Biochemist: The target is a bacterial NifB/NifX family molybdenum-iron cluster-binding protein: MTIASTFDKETGDVFQHFGRTETFRIYTVEDGKITDKHDVSAAETGGHAALAPFLKEHGVSALIAGGIGGGARAALSSYGIALYPGVSGNADKAAEALANGTLIYDENATCHHHDGEHSCHHHGEGDGCHHSC

The starting binder is: SPEKKVIAKFKEIEKIDLKKLSKEERKELLEQAIEFMENQGFGPERLAYYPELVPAMIELFIYFEKNLSPEDEEVRDIIYDQL

Backbone model:
């Protein structure tokens, strides 16, 4: 299985803006473990609008991201790429957590209303506590 | 259908030589394209349900991105914020 993360080369963290991402880190997962990793420059994609198609063409099945716009979400969904948004911190650790099923992420960024406190308390299911509103 | 109307609108825009426009005209044209899509019912949350629109939107954004000058920062911001 191949997963990708947006990647900040300066910090090693998940980069927080998909549409402005300059680097992806690509991971190979076997038996719930990361067995390989390498970086790909966004310059190889031909531009930021081509980032999601690039991931599709390179066989990525899951993407770890921080913030991501509605257009990219739609593209990843139509490509069958599973999205794990709202992730911060070290990208390699996030990829390991995804590989073993323990990654904490915010699947639902939209609450259609508020602006920062997207009503998290009424979700009911989110023991993860980070799921936003 | 609304999807086909949006796709046709985007294809019409891709026939325009963007380099002959001012940066303000390029920005307005992109804003109009996005607004048209949203007015047909395809806001950010609904795009995921309409996979024929997604390739058309990405192709439009690639078309703009290839034809912008360094001074088109606002146009780039509009594109990147959609992504």
């Amino acid at each position: 299985m191949t997963i990708a993360s947006t990647f900040d080369k300066e910090t090693g963290d998940v980069f927080q803006h998909f549409g402005r991402t300059e680097t992806f880190r690509i991971y190979t997962v076997e038996d719930g473990k990361i067995t390989d990793k390498h970086d790909v420059s966004a310059a190889e994609t031909g531009g930021h609008a081509a980032l999601a198609p690039f991931l599709k063409e390179h066989g990525v099945s899951a993407l770890i991201a921080g913030g991501i716009g509605g257009g990219a979400r739609a593209a990843l969904s139509s490509y069958g790429i599973a999205l794990y948004p709202g992730v911060s911190g070290n990208a390699d650790k996030a990829a390991e957590a995804l590989a073993n099923g323990t990654l904490i992420y915010d699947e639902n960024a939209t609450c259609h209303h508020h602006d920062g406190e997207h009503s998290c308390h009424h979700h009911g299911e989110g023991d993860g506590c980070h799921h936003s509103c | 259908s609304p999807e086909k109307k949006v796709i046709a609108k985007f294809k019409e825009i891709e026939k325009i030589d963007l380099k002959k426009l001012s940066k303000e005209e390029r920005k307005e044209l992109l804003e109009q394209a996005i607004e048209f899509m949203e007015n047909q019912g395809f806001g950010p949350e609904r795009l995921a349900y309409y996979p024929e629109l997604v390739p058309a939107m990405i192709e439009l954004f690639i078309y703009f991105e290839k034809n912008l000058s360094p001074e088109d920062e606002e146009v780039r911001d509009i594109i990147y914020d959609q992504l």

All structures and binding effects here are computed predictions, not measurements.

What does the binder mutation set K5→A/K9→A/E52→A do?

Structural biologist: The predicted effect is neutral. The lysines in helix 1 and glutamate in helix 4 make no lasting target contact, nor do the alanines. The starting design stays.

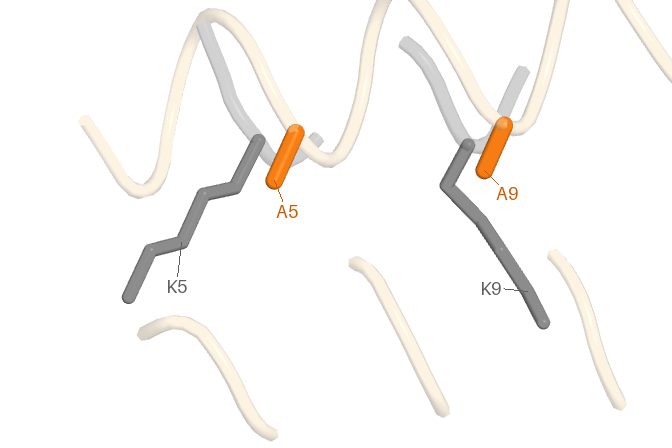
Binder K5→A/K9→A, with no target residue near enough to draw; close-ups show old side chains gray, new ones orange and target residues blue. The close-ups each come from a single predicted structure, whose polar contacts are dashed; a bond that most other predictions lack is treated as absent in the text.

Biochemist: And A48→E/E65→I/L83→F?

Structural biologist: The modelled interface deteriorates sharply, leaving no reliable pose. Binder E65, in helix 4, originally hydrogen-bonds to the backbone of target H48 and A49, which isoleucine's side chain cannot do. Enlarging binder A48 and L83, both against the target, may also matter.

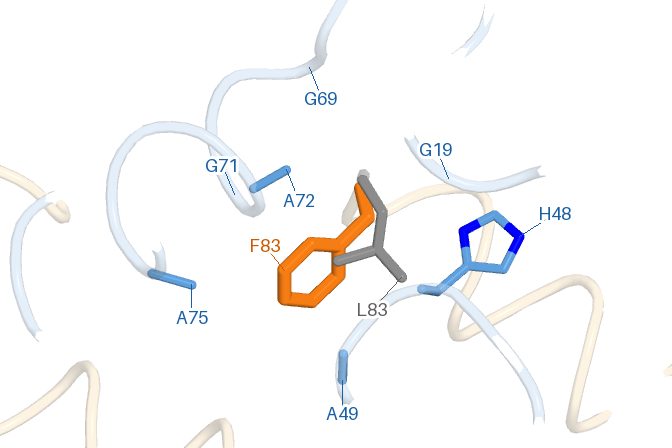
Binder L83→F near target G19, A49, G69 and A72.

Biochemist: What about E31→Q/Q32→K/P55→E?

Structural biologist: The modelled interface improves greatly, making this the best design so far. Contacts don't explain it, since these positions never steadily touch the target. Replacing proline might stabilize helix 4, but the helix 2 mutations could equally contribute. All three carry forward.

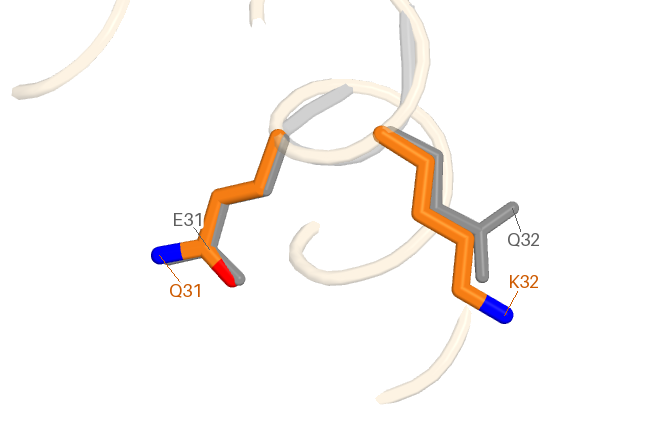
Binder E31→Q/Q32→K, with the old binder overlaid on the new pose and no target residue nearby.

Biochemist: How does P44→E/D77→E/L83→Y fare?

Structural biologist: Its predicted effect is strongly negative. Binder E44 gains a salt bridge to target R73, E77 keeps the bridge to target R20, and Y83 additionally touches target G71. However, the pose shifts and binder D81 loses R20, so the larger side chains may displace the binder.

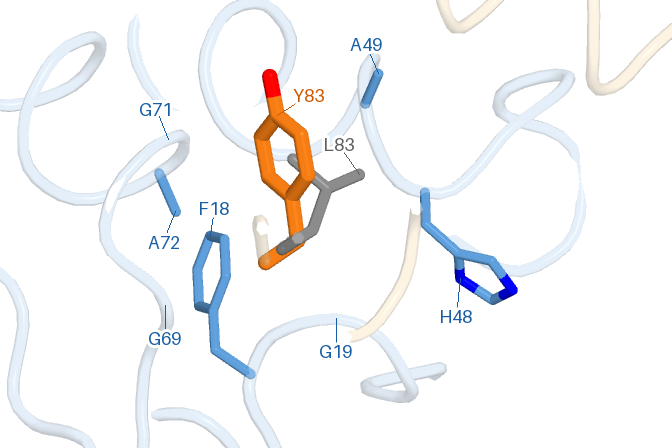
Binder L83→Y near target G19, A49, G69, G71 and A72.

Biochemist: What happens with E45→W/E65→D/D81→E?

Structural biologist: The modelled interface deteriorates greatly. Binder D65 only grazes target residues 46–49, losing glutamate's hydrogen bonds, while E81 loses the salt bridge to target R20. Both retain their charge, suggesting that length matters. Binder position 45 has no steady contact either way.

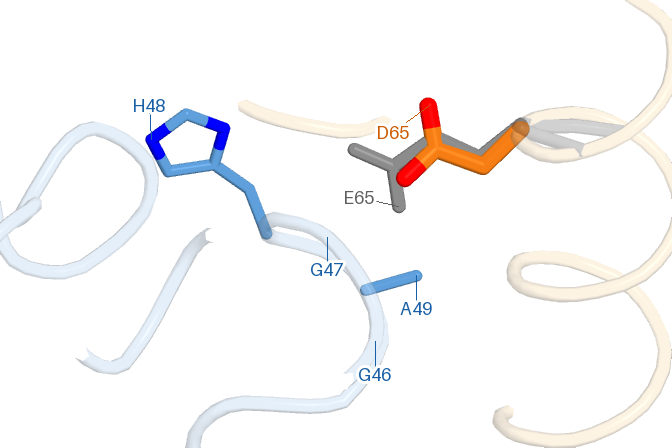
Binder E65→D beside target G46, G47, H48 and A49.

Biochemist: And the candidate P2→K/E35→S/I62→A?

Structural biologist: The predicted effect is about nil, so it isn't kept. Binder I62, in helix 4, rests against target A49 and A50, whereas alanine just brushes A49, suggesting that the bulk is dispensable. The other two positions lie outside the interface.

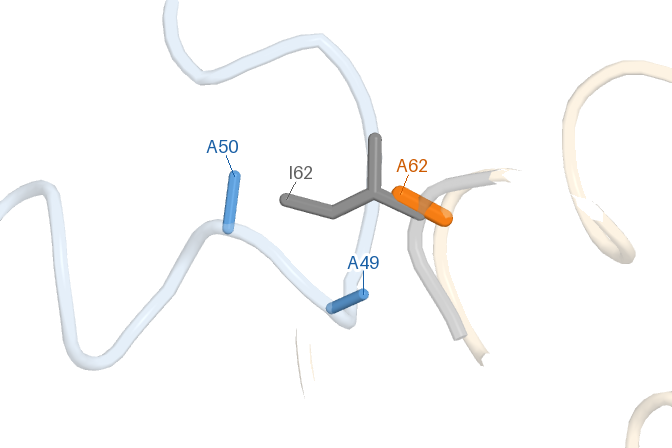
Binder I62→A beside target A49 and A50.

Biochemist: What comes of E45→I/V54→T/E65→D?

Structural biologist: The modelled interface deteriorates. Binder T54 preserves valine's packing against target A74 and A75, and I45 makes no steady contact. Binder D65 hydrogen-bonds to the target backbone at A49 but no longer H48, plausibly because aspartate's reach is shorter.

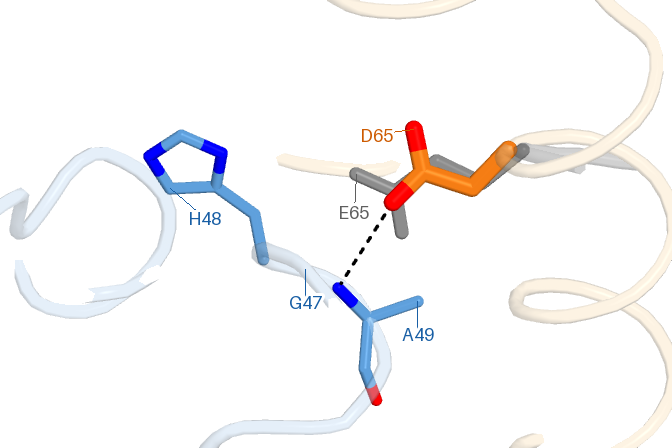
Binder E65→D beside target G47, H48 and A49.

Biochemist: How about P44→K/E45→D/D77→Q?

Structural biologist: A large negative effect is predicted. In binder helix 3, K44 still meets target G70 and position 45 stays free. In helix 5, Q77 replaces a salt bridge to target R20 with a hydrogen bond, and D81's bridge disappears too. That arginine probably favors charged partners.

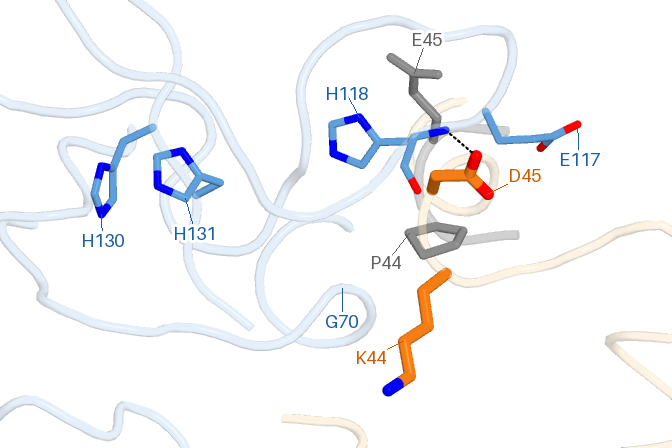
Binder P44→K/E45→D with target G70, E117, H118, H130 and H131.

Biochemist: What does E45→Y/I58→W/Y80→H give?

Structural biologist: The modelled interface deteriorates severely, and the binder's placement becomes uncertain. Tryptophan may be too large where binder I58 meets target P53. Histidine may also fail to reproduce binder Y80's packing against target G19, R20 and H48.

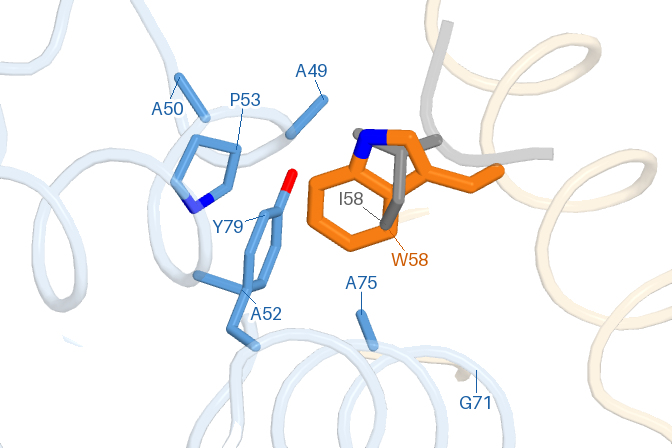
Binder I58→W near target A49, P53, A75 and Y79.

Biochemist: And L47→E/M57→L/E65→K?

Structural biologist: The predicted effect is heavily negative, with no dependable pose. Binder L47 and M57 previously cover target A74 and G71, a surface offering little to a charge. Lysine at binder position 65 also cannot accept hydrogen bonds as glutamate does. Any of these changes could be responsible.

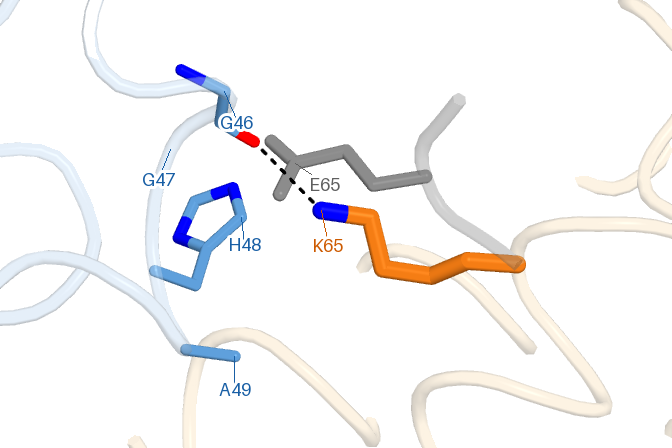
Binder E65→K near target G46, G47, H48 and A49.

Biochemist: What follows from K20→S/A48→I/L83→F?

Structural biologist: The modelled interface deteriorates greatly. Binder I48 newly reaches target S77 and F83 reaches target F18, while binder loop position 20 stays uninvolved. Yet binder P44, L47 and Q82 lose their respective contacts with target G70, A74 and A72. Added bulk may pry those neighbors away.

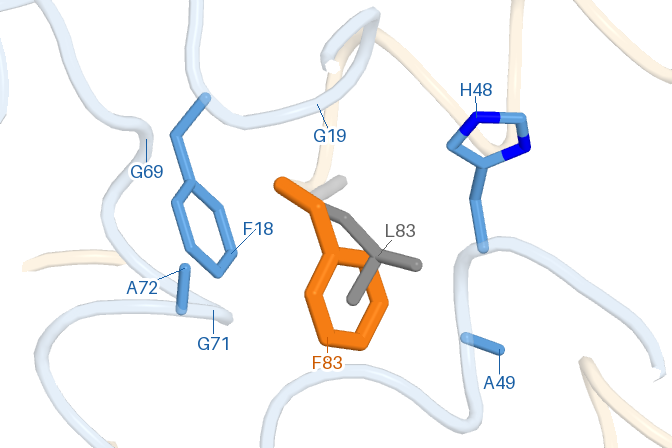
Binder L83→F near target F18, G19, A49, G69 and A72.

Biochemist: How does P44→K/E45→I/P51→E compare?

Structural biologist: Its predicted effect is strongly negative. Binder P51, in helix 4, only skims target S78; glutamate packs there and forms a salt bridge with target K56. Binder K44 still touches target G70, and I45 stays free. These contacts don't explain the decline, though the prolines might help shape the binder.

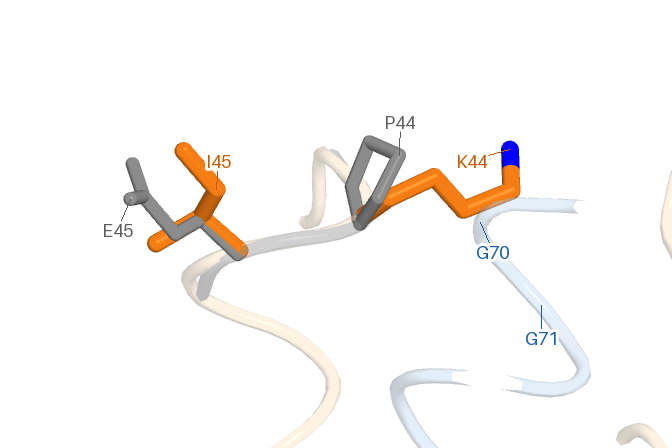
Binder P44→K/E45→I near target G70 and G71, with the old binder overlaid on the new pose.

Biochemist: What about E65→P/Y80→Q/L83→V?

Structural biologist: The modelled interface deteriorates drastically, and no trustworthy pose emerges. Binder E65 and Y80 both engage target H48 beforehand. Proline removes the carboxylate and may distort helix 4, glutamine removes the aromatic ring, and valine shortens the side chain facing target A49 and A72.

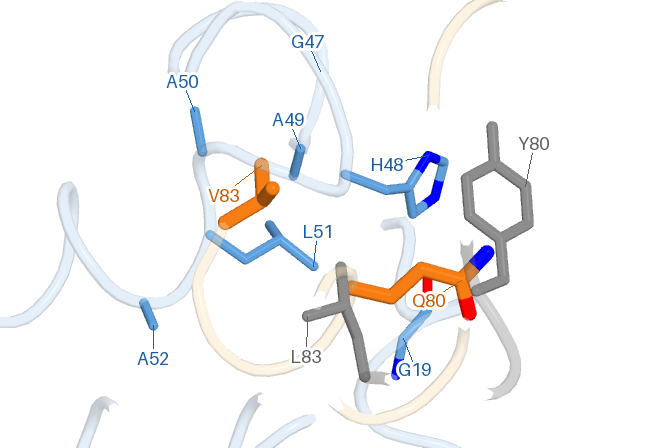
Binder L83→V/Y80→Q near target G19, H48 and A49, with the candidate overlaid on the earlier pose.

Biochemist: And P44→H/D77→N/L83→A?

Structural biologist: The predicted effect is very negative, leaving the pose unresolved. Asparagine lacks the charge that pairs binder D77 with target R20, and alanine probably underfills leucine's place by target A49 and A72. Losing the proline against target G70 may contribute.

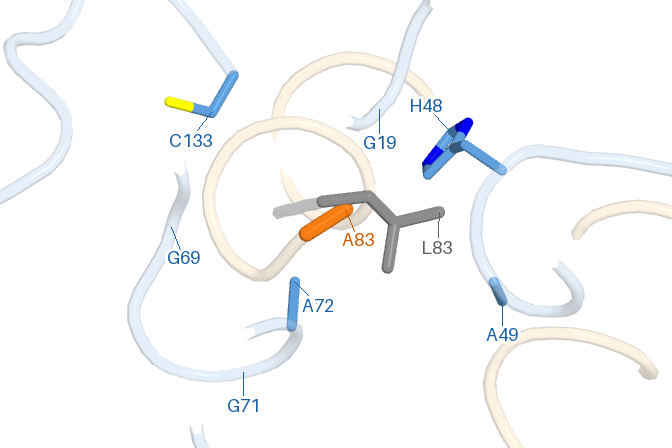
Binder L83→A near target G19, A49, G69 and A72.

Biochemist: What does M57→G/I62→L/E65→F do?

Structural biologist: The modelled interface deteriorates steeply, without a credible pose. All three mutations alter the target-facing side of helix 4. Glycine removes the side chain covering target G71 and may loosen the helix, while phenylalanine cannot reproduce glutamate's hydrogen bonds.

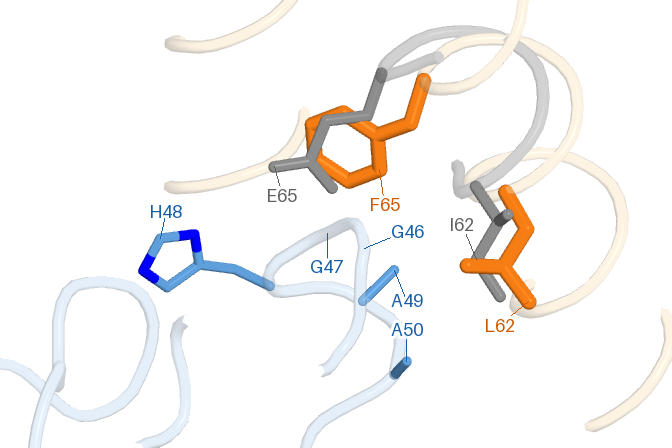
Binder E65→F/I62→L near target G47, H48, A49 and A50.

Biochemist: How about E24→K/E59→N/I62→A?

Structural biologist: The predicted effect is positive, and this becomes the best design so far. Binder A62 gives up most of isoleucine's contact, and L83's packing moves from target A49 to H48. The neutral candidate containing I62→A does the same, so the gain may involve binder positions 24 and 59, in helices 2 and 4. Neither steadily touches the target, leaving the cause unclear.

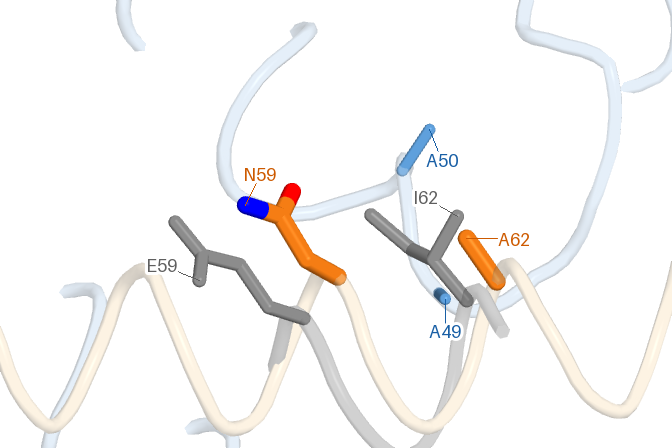
Binder I62→A/E59→N near target A49 and A50.

Biochemist: And P44→K/A48→Y/E65→S?

Structural biologist: The modelled interface deteriorates greatly, and the binder cannot be placed reliably. Serine is probably too short to replace glutamate against target H48 and A49. Tyrosine may crowd target A74, and the proline beside target G70 is lost too.

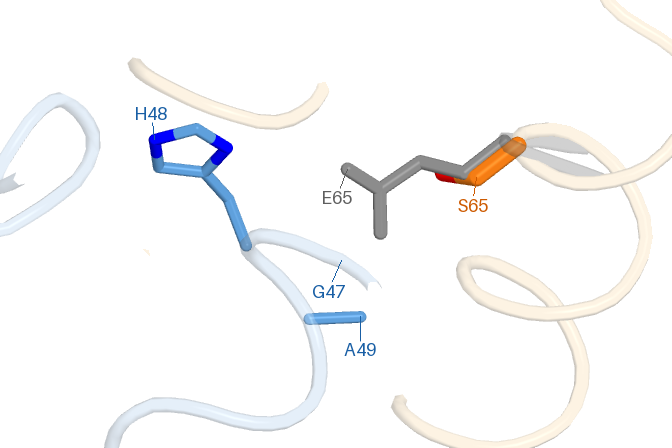
Binder E65→S near target G47, H48 and A49, with the candidate overlaid on the earlier pose.

Biochemist: Which design is best overall?

Structural biologist: The one carrying E24→K/E31→Q/Q32→K/P55→E/E59→N/I62→A. Its interface is confidently modelled and improves greatly on the start. Its sequence is: SPEKKVIAKFKEIEKIDLKKLSKKERKELLQKAIEFMENQGFGPERLAYYPELVEAMINLFAYFEKNLSPEDEEVRDIIYDQL

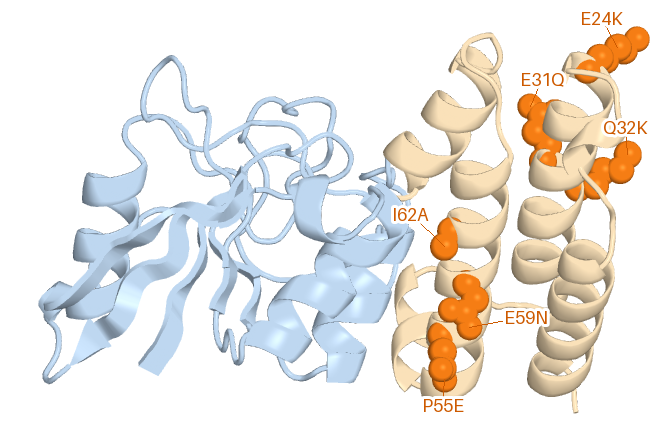
The final complex, with the target pale blue, the binder pale orange and side chains differing from the start as orange spheres.

Biochemist: So what does this target want from a binder?

Structural biologist: The predictions favor glutamate at binder position 65, reaching the backbone of target H48 and A49, and aspartates at 77 and 81, pairing with target R20. Binder Y80 supplies an aromatic ring against target G19, R20 and H48. The binder's tail pairs backbone to backbone, Q82 with target G71 and A72, and L83 with target G19 and G69, where leucine appears suitably sized.

Nonpolar binder residues P44, L47, A48, V54, M57 and I58 cover the target's small G70, G71, A74 and A75, along with P53. Binder position 62 can be alanine.

Because the mutations come in groups, individual preferences remain inferences. Still, the predictions argue against replacing binder E65 or P44, altering the acids facing target R20, enlarging binder A48 or resizing L83. They favor preserving that core and varying positions around it, since extra contacts alone do not ensure a better modelled interface.